# Interface edits in a nanobody against a DNA base-flipping protein

A tryptophan projecting from a helix marks the site examined here on a DNA base-flipping protein from Enterobacterales. The binder is a 120-residue nanobody. All structures and outcomes reflect how a structure prediction model sees the interface, and none comes from an experiment.

Target sequence: MDSYDSSPEPLPDTFPVRVWQIVASIPEGYVTTYGDVARLAGSPRAARQVGGVLRRLPEGSTLPWHRVVNRHGAISLTGPDLQRQRQALLSEGVQVSGSGKIDMQKYRWIY

Starting nanobody: QVQLVESGGGLVQPGGSLRLSCAASGFTFSDYYMTWVRQAPGKGPEWIAVISTSGTIIRTDSTKGRFTISRDNAKNTLYLQMTSLKPEDTALYYCAKLEEEDLFVKVDYRGPGTQVTVSS

This is the structural model for those sequences.
């Protein structure tokens, strides 16, 4: 034992807050996947739970949830919700097909 | 009973700085995530930043790095350091204690707020 540190380690952040931190870090013009967020948040098998966190954001949140897509590089939502996310991504310069597909080789955020 | 009391607001010229304080009582301050939220007249709330129990800060680009959240658990106080203030920063600023239920994070209690007015 080569060092003496009397400070206790802080409690780890909870899963929802870890998800918030990762998603807040995604730069404009890029996307990542629910699975990538789960892995980076320390819970690699929790991709569905990441989706749950992002669907439960409080009113007034500025978190860029629209930058998170599924493992196939596609928007998971349908109908008007798909179009809402697609338009947000288009406004940031991310090309998105009419069906919600994204070229992940071009736009995937490398954390 | 939970109380949050903000102070430090006021009238300031564009380009100025303010430091907001939020004095907390009635709960174990260090056990809870805290946030600053602002609300301009006729607008919805806007979350500025969140600070966790471990000191992790979560902020988006909405204030472009001009505002810094911090906490002093020994003094049960939350802070917001505001710099390079602009007229569009004019709002009621309030602090809030957060609660988590499963995957949901929500405001449990908020203070009455302190008014910040940026005007020449």
């Amino acid at each position: 034992m080569d060092s003496y540190d009397s400070s206790p380690e802080p409690l780890p952040d909870t899963f929802p807050v870890r998800v918030w931190q990762i998603v807040a870090s995604i730069p404009e013009g890029y996307v990542t996947t629910y699975g990538d967020v789960a892995r980076l948040a320390g819970s690699p098998r929790a991709a569905r739970q990441v989706g749950g966190v992002l669907r439960r954001l409080p009113e007034g949140s500025t978190l860029p949830w629209h930058r998170v897509v599924n493992r196939h590089g596609a928007i998971s939502l349908t109908g008007p919700d798909l179009q809402r996310q697609r338009q947000a991504l288009l406004s940031e310069g991310v090309q998105v097909s009419g069906s919600g597909k994204i070229d992940m080789q071009k736009y995937r955020w490398i954390y | 009973q939970v109380q949050l009391v903000e102070s430090g607001g006021g009238l300031v010229q564009p380009g100025g700085s303010l430091r907001l304080s939020c004095a907390a009582s009635g709960f174990t301050f260090s056990d809870y995530y805290m946030t600053w939220v602002r609300q301009a007249p006729g607008k919805g709330p806007e979350w500025i930043a969140v600070i966790s129990t471990s000191g992790t800060i979560i902020r988006t680009d909405s204030t472009k790095g001009r505002f810094t959240i911090s906490r002093d658990n020994a003094k049960n106080t939350l802070y917001l350091q505001m710099t390079s203030l602009k007229p569009e920063d004019t709002a009621l600023y309030y602090c809030a204690k957060l609660e988590e239920e499963d995957l949901f994070v929500k405001v449990d209690y908020r203070g009455p707020g302190t008014q910040v007015t940026v005007s020449s």

Numbering is sequential along each chain, without an antibody scheme. Initially, target W20 meets binder W47 in the framework, V50 and I58 in CDR2, and V105 in CDR3. Each design is compared with the parent sequence, the best obtained up to that point.

## S52D and L103K

Binder S52 in CDR2 hydrogen-bonds to target D13, while L103 in CDR3 rests against target F15, Q49, G52 and V53. The predicted effect of these edits is to reduce binding greatly. No reliable pose emerges. Plausibly, the aspartate repels target D13 or the lysine's charge suits the largely nonpolar patch poorly.

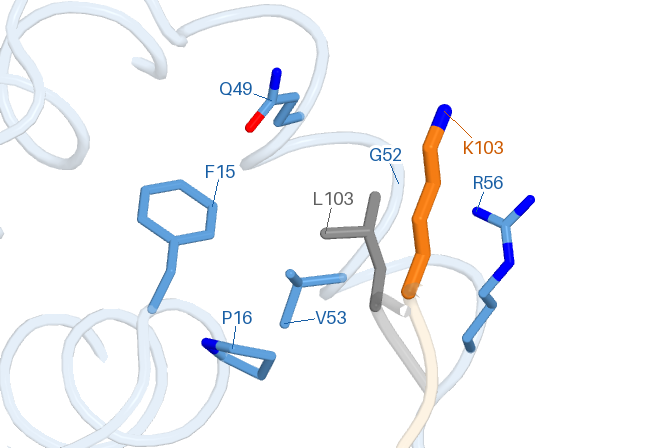
L103K overlaid on the parent pose near target F15, Q49 and V53, with the old side chain gray, the new one orange and target residues blue. In every panel, a dashed line is a polar contact in that particular model; some don't hold up in repeat predictions, and the text doesn't count them.

## E100Q and D102A

In CDR3, binder E100 contacts and hydrogen-bonds to target T14, and D102 grazes target P16. With both charges removed, the binder is predicted to grip far worse. It cannot be placed confidently. Either carboxylate might support the interface or the loop's shape.

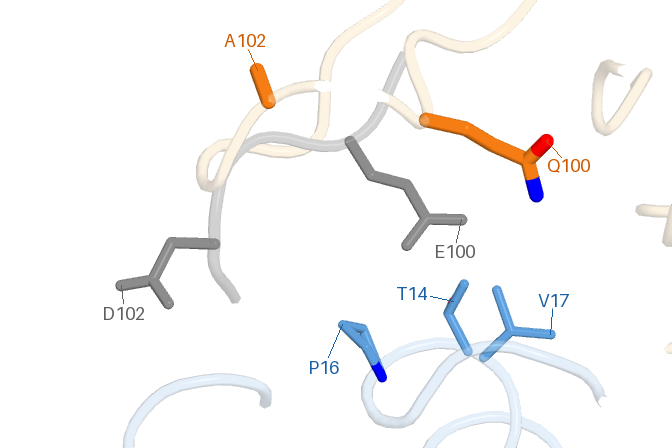
E100Q and D102A overlaid on the parent pose near target T14, P16 and V17.

## T56V and V105I

Binder T56 in CDR2 hydrogen-bonds to target D13 and touches target Q21, while V105 meets target W20. This pair improves modelled binding, and both edits are carried forward. I105 reaches target P16 and V17 as well as W20, whereas V56 only brushes its neighbours and binder S52 loses its bond to target D13. Added nonpolar packing may outweigh the lost hydrogen bonds.

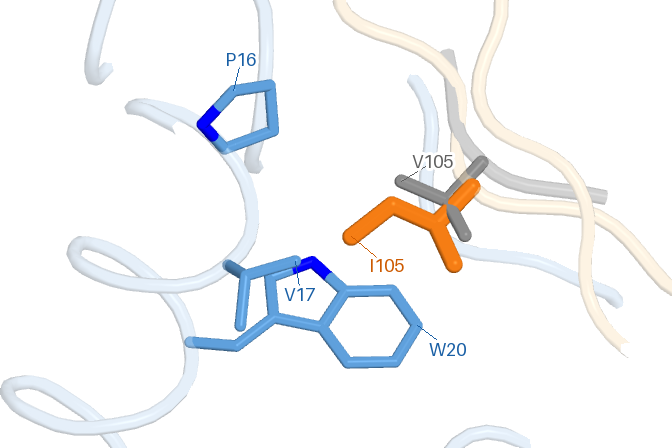
V105I beside target P16, V17 and W20.

## L103G and I105L

Binder L103 now lies against target G52 and V53, and I105 against target P16, V17 and W20. As a result of these edits, predicted affinity decreases sharply. The pose is uncertain. Glycine removes a side chain and frees the backbone, while leucine moves a branch point, and either could unsettle CDR3.

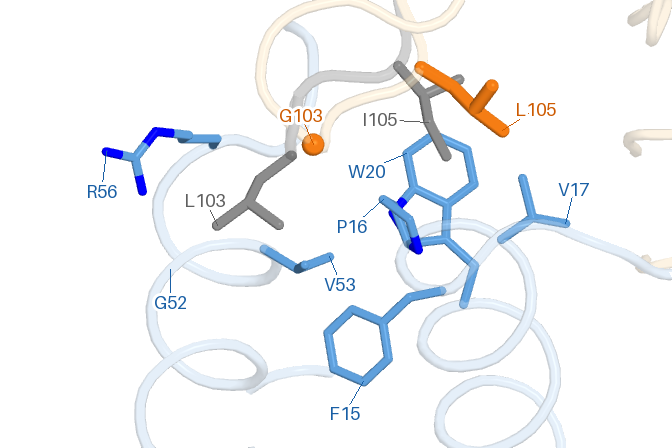
L103G and I105L overlaid on the parent pose near target P16, W20, G52 and V53.

## S54Q and I105V

Binder S54 in CDR2 skims target P10, while I105 spans target P16, V17 and W20. For this design, the model expects binding to fall. Q54 finds no steady partner, and V105 retains only target W20. This supports a role for isoleucine's extra carbon, although S54Q may contribute to the loss.

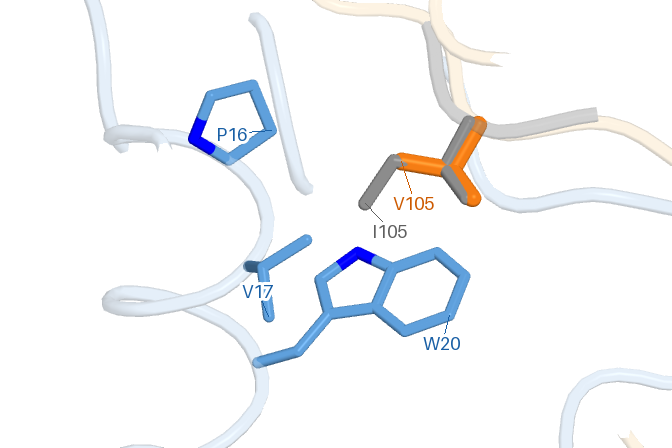
I105V beside target P16, V17 and W20.

## S52R and R59N

In CDR2, binder S52 and R59 lightly touch target D13 and A24, respectively. The variant's predicted grip loosens greatly, and no dependable pose is found. Although arginine could complement target D13, it may be too bulky here. The effect of R59N cannot be separated.

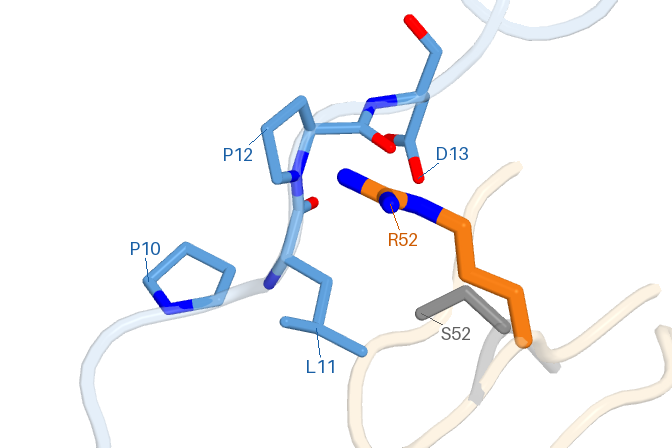
S52R overlaid on the parent pose near target P10, L11, P12 and D13.

## Y33W and L103M

Binder Y33 in CDR1 hydrogen-bonds to target D13 and leans on target V17, while L103 meets target G52 and V53. The computed effect is a large reduction in binding. Without a trustworthy pose, a poor fit of the larger ring or the flexible methionine remains conjecture.

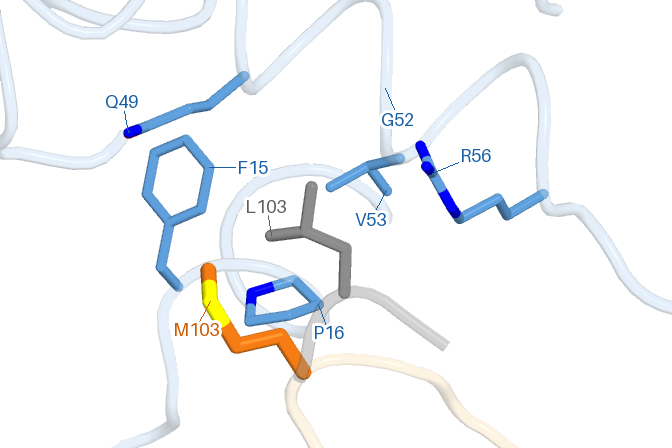
L103M overlaid on the parent pose near target F15, Q49, G52 and V53.

## S52G and I58V

Binder S52 grazes target D13, and I58 sits against target W20 and Q21. With these edits, the binder is predicted to grip better, and both enter the parent sequence.

The smaller residues keep the same partners. Elsewhere, binder D31 gains contact with target L11 and binder Y33 hydrogen-bonds to target T14, although binder T60 loses its bond to target T62 and its packing against target L63. Trimming the side chains may let CDR1 and CDR2 settle against the loop around target D13.

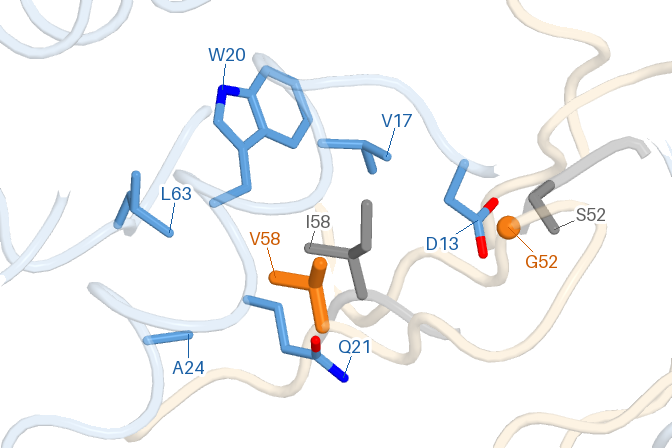
S52G and I58V beside target D13, W20 and Q21.

## G52S and D102E

Binder G52 and D102 make only glancing contact with target D13 and P16, respectively. This pair greatly worsens predicted binding. S52 hydrogen-bonds to target D13 and E102 stays marginal, but binder D31 and T53 lose interactions with target L11. Serine may gain its bond at the expense of the surrounding fit, although D102E could also be responsible.

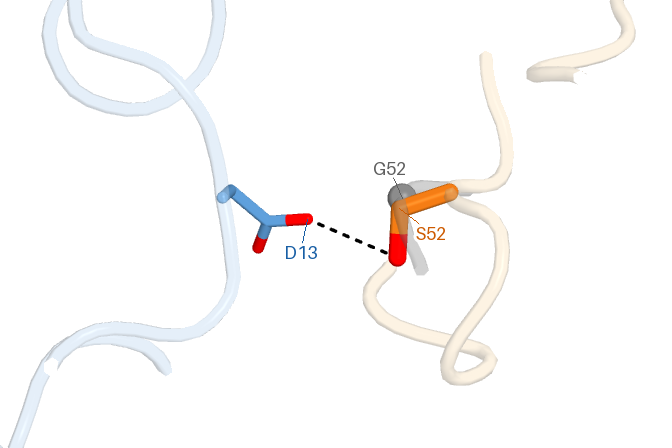
G52S beside target D13.

## S30T and Y33N

Binder S30 in CDR1 has no stable target contact, whereas Y33 lies on target D13 and V17 and hydrogen-bonds to target T14. After these edits, predicted affinity roughly holds, and the parent sequence is retained. T30 remains unengaged, N33 only brushes target V17, and some CDR2 hydrogen bonds to target D13 disappear. The contacts do not explain this tolerance.

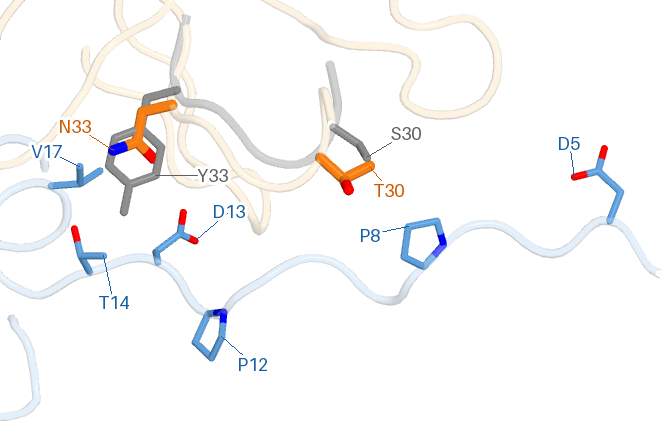
S30T and Y33N with target P12, D13, T14 and V17.

## G55V and I57Y

In CDR2, the backbone of binder G55 hydrogen-bonds to target D13, and I57 skims target Q21. The model expects binding to fall steeply. The pose shifts, leaving V55 grazing target Q21 and Y57 grazing target L63. The backbone bond is lost, perhaps because valine cannot adopt the turn that glycine allows.

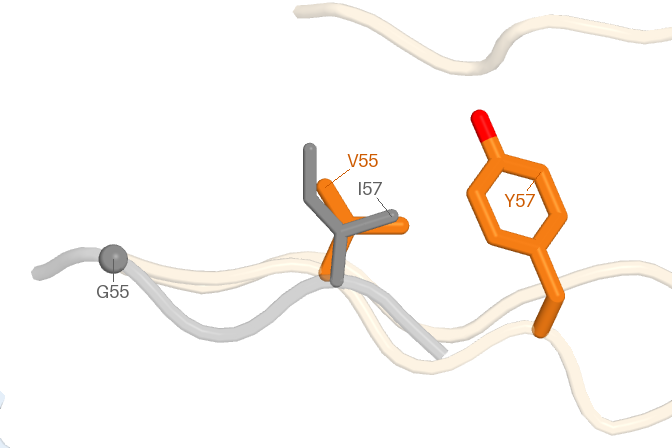
G55V and I57Y, with the parent binder overlaid on the new pose.

## T53I and L103V

Binder T53 in CDR2 hydrogen-bonds to target D13 and the backbone of target L11, while L103 covers target G52 and V53. The modelled grip loosens greatly. In a shifted pose, I53 has no steady contact and V103 keeps only target V53. Loss of the hydroxyl and the shorter reach of valine are both plausible causes.

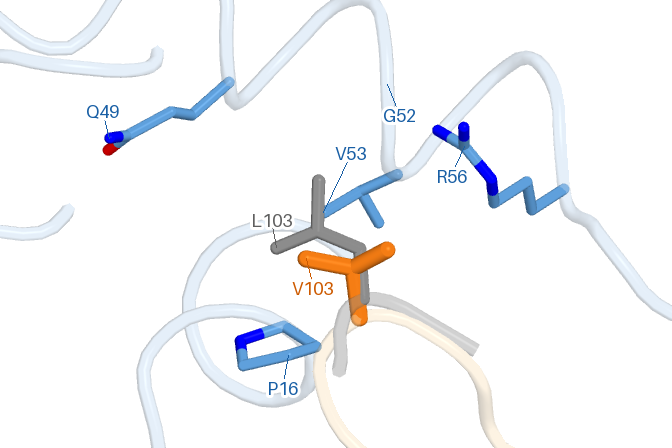
L103V beside target Q49, G52 and V53.

## D31E and F104W

Binder D31 in CDR1 touches target L11, and F104 in CDR3 rests on target R56 and P58. The predicted effect is to reduce binding. E31 disengages, and W104 retains only target R56. The larger side chains thus reach fewer partners, suggesting a poorer fit despite similar chemistry.

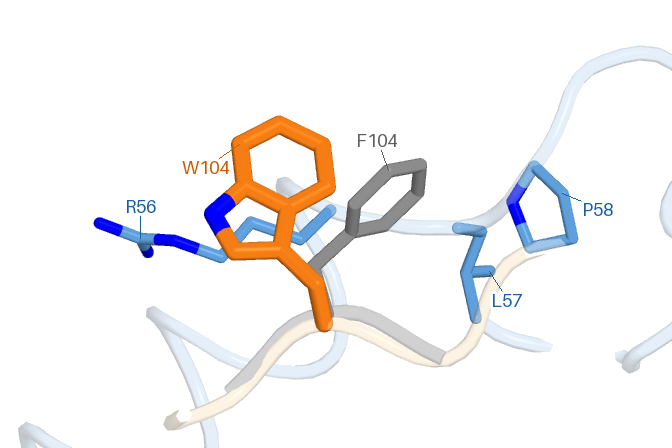
F104W beside target R56, L57 and P58.

## S30Y and V56Q

Binder S30 lacks a steady partner, while V56 nestles among target D13, V17, R18 and Q21, its backbone hydrogen-bonded to that aspartate. With these edits, the binder is expected to grip far worse. Y30 remains unengaged, and Q56 keeps only packing against target D13. A long polar side chain probably fits this spot less well than compact valine.

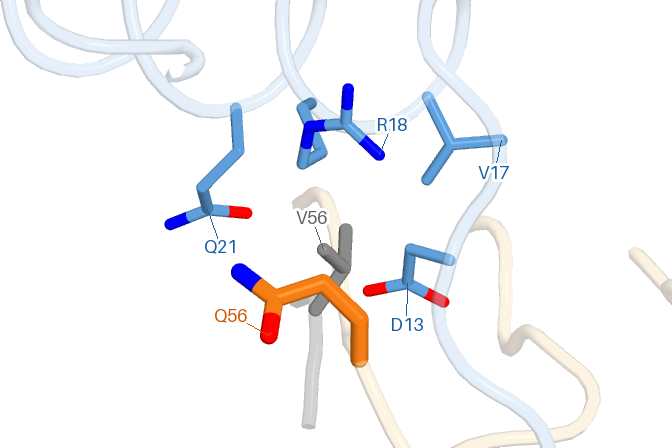
V56Q beside target D13, V17, R18 and Q21.

## Y33F and I51V

Binder Y33 engages target D13, T14 and V17, while I51 in CDR2 makes no lasting target contact. This pair greatly worsens computed binding. The pose shifts, F33 keeps only target V17, and V51 remains out of contact. Loss of the hydroxyl is an incomplete explanation, since the Y33N design is tolerated. Position 33 may prefer some polar group, or I51V may disturb the support beneath CDR2.

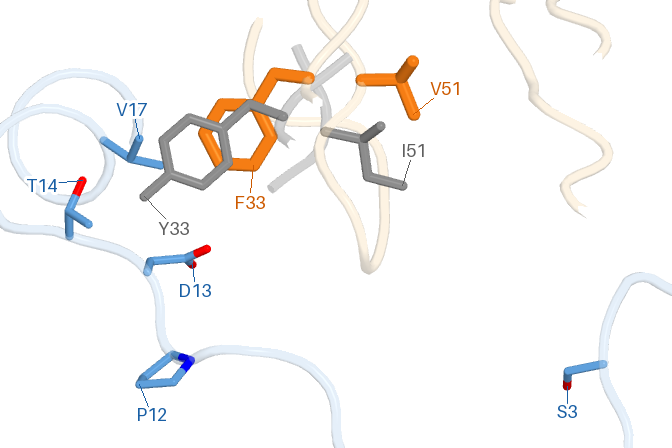
Y33F and I51V with target D13, T14 and V17.

## T53K and V56N

Binder T53 hydrogen-bonds to target L11 and D13, and V56 bridges target D13 and the adjoining helix. As a result of these edits, predicted affinity decreases sharply. K53 has no stable partner, while N56 hydrogen-bonds to target D13 but loses the helix contacts. The new polar interaction apparently cannot replace the close fit of the original pair.

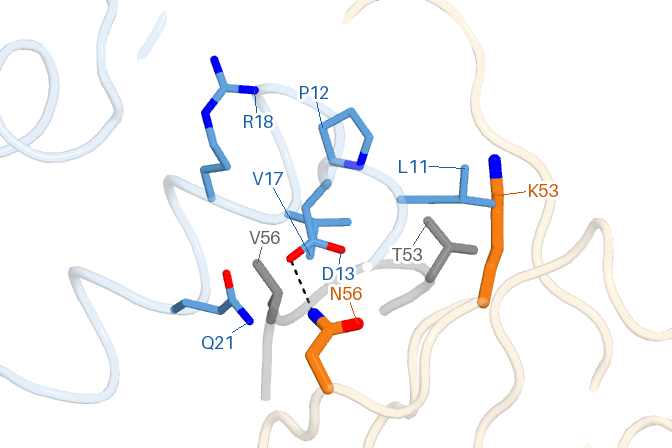
T53K and V56N with target L11, D13, V17 and Q21.

## S30N and I57Q

Binder S30 makes no steady target contact, and I57 only brushes target Q21. For this pair, the model expects binding to fall. Both replacements remain equally peripheral, but binder D31 loses target L11, and binder Y33 loses interactions with target D13 and T14. Contacts at the edited positions do not explain the result, which may be indirect.

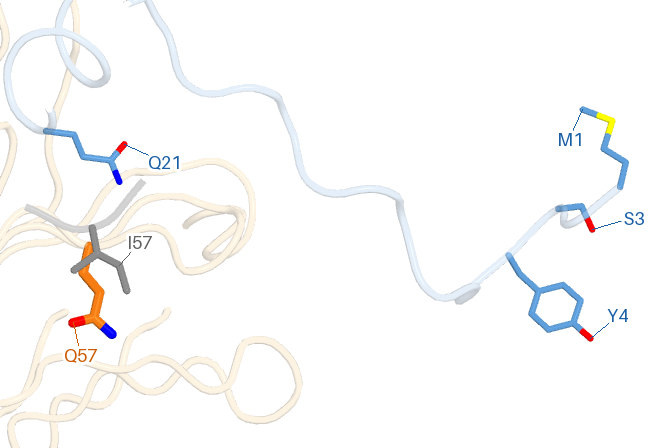
I57Q with target M1, S3, Y4 and Q21.

## R59Y and V107I

Binder R59 grazes target A24, and V107 in CDR3 has no persistent target contact. The predicted grip tightens, and both edits are kept. Y59 still only grazes target A24 and I107 remains unengaged, so direct contacts do not explain the gain. Better internal support for the loops is one possibility.

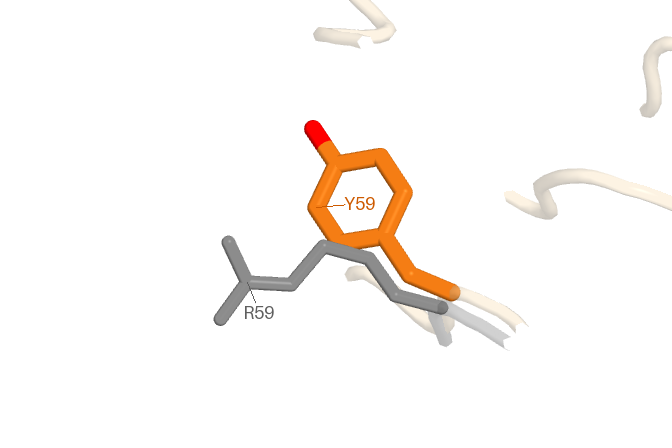
The R59Y edit in close-up.

## The resulting nanobody

The best design carries S52G, T56V, I58V, R59Y, V105I and V107I. It is predicted to bind far better than the starting nanobody, with a confidently modelled interface.

Final sequence: QVQLVESGGGLVQPGGSLRLSCAASGFTFSDYYMTWVRQAPGKGPEWIAVIGTSGVIVYTDSTKGRFTISRDNAKNTLYLQMTSLKPEDTALYYCAKLEEEDLFIKIDYRGPGTQVTVSS

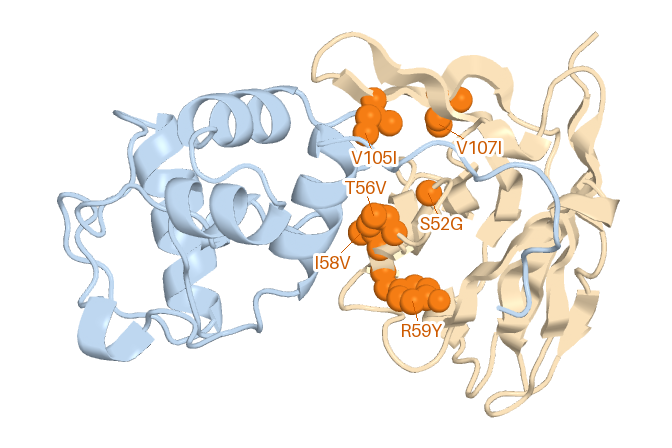
The whole final complex, with the target pale blue, the binder pale orange and side chains that differ from the start as orange spheres.

## What the predictions favor

The predictions favor a nonpolar cluster around target W20, formed by binder W47, V50, V58 and I105, with the isoleucine extending to target P16 and V17. Nearby, binder L103 covers target Q49, G52 and V53, F104 meets target R56, and E100 hydrogen-bonds to target T14. The framework also supplies hydrogen bonds from binder W47 to the backbone of target E59 and G60, and a salt bridge from binder D61 to target R67, although no edit tests these.

Around target L11 and D13, the preferred CDR2 is compact: glycine at binder positions 52 and 55, small hydroxyl-bearing side chains at 53 and 54, and valine at 56. Binder Y33 hydrogen-bonds to the same target loop, although a design with asparagine there is predicted to bind about as well.

Because the edits come in pairs, individual preferences remain inferences. The predictions argue against enlarging binder positions 52 to 55, placing an amide at 56, or replacing L103, where lysine, glycine, methionine and valine all accompany large losses. They favor small, closely fitting side chains against the target loop and nonpolar packing against the W20 helix, and disfavor gaining a hydrogen bond at the cost of that fit.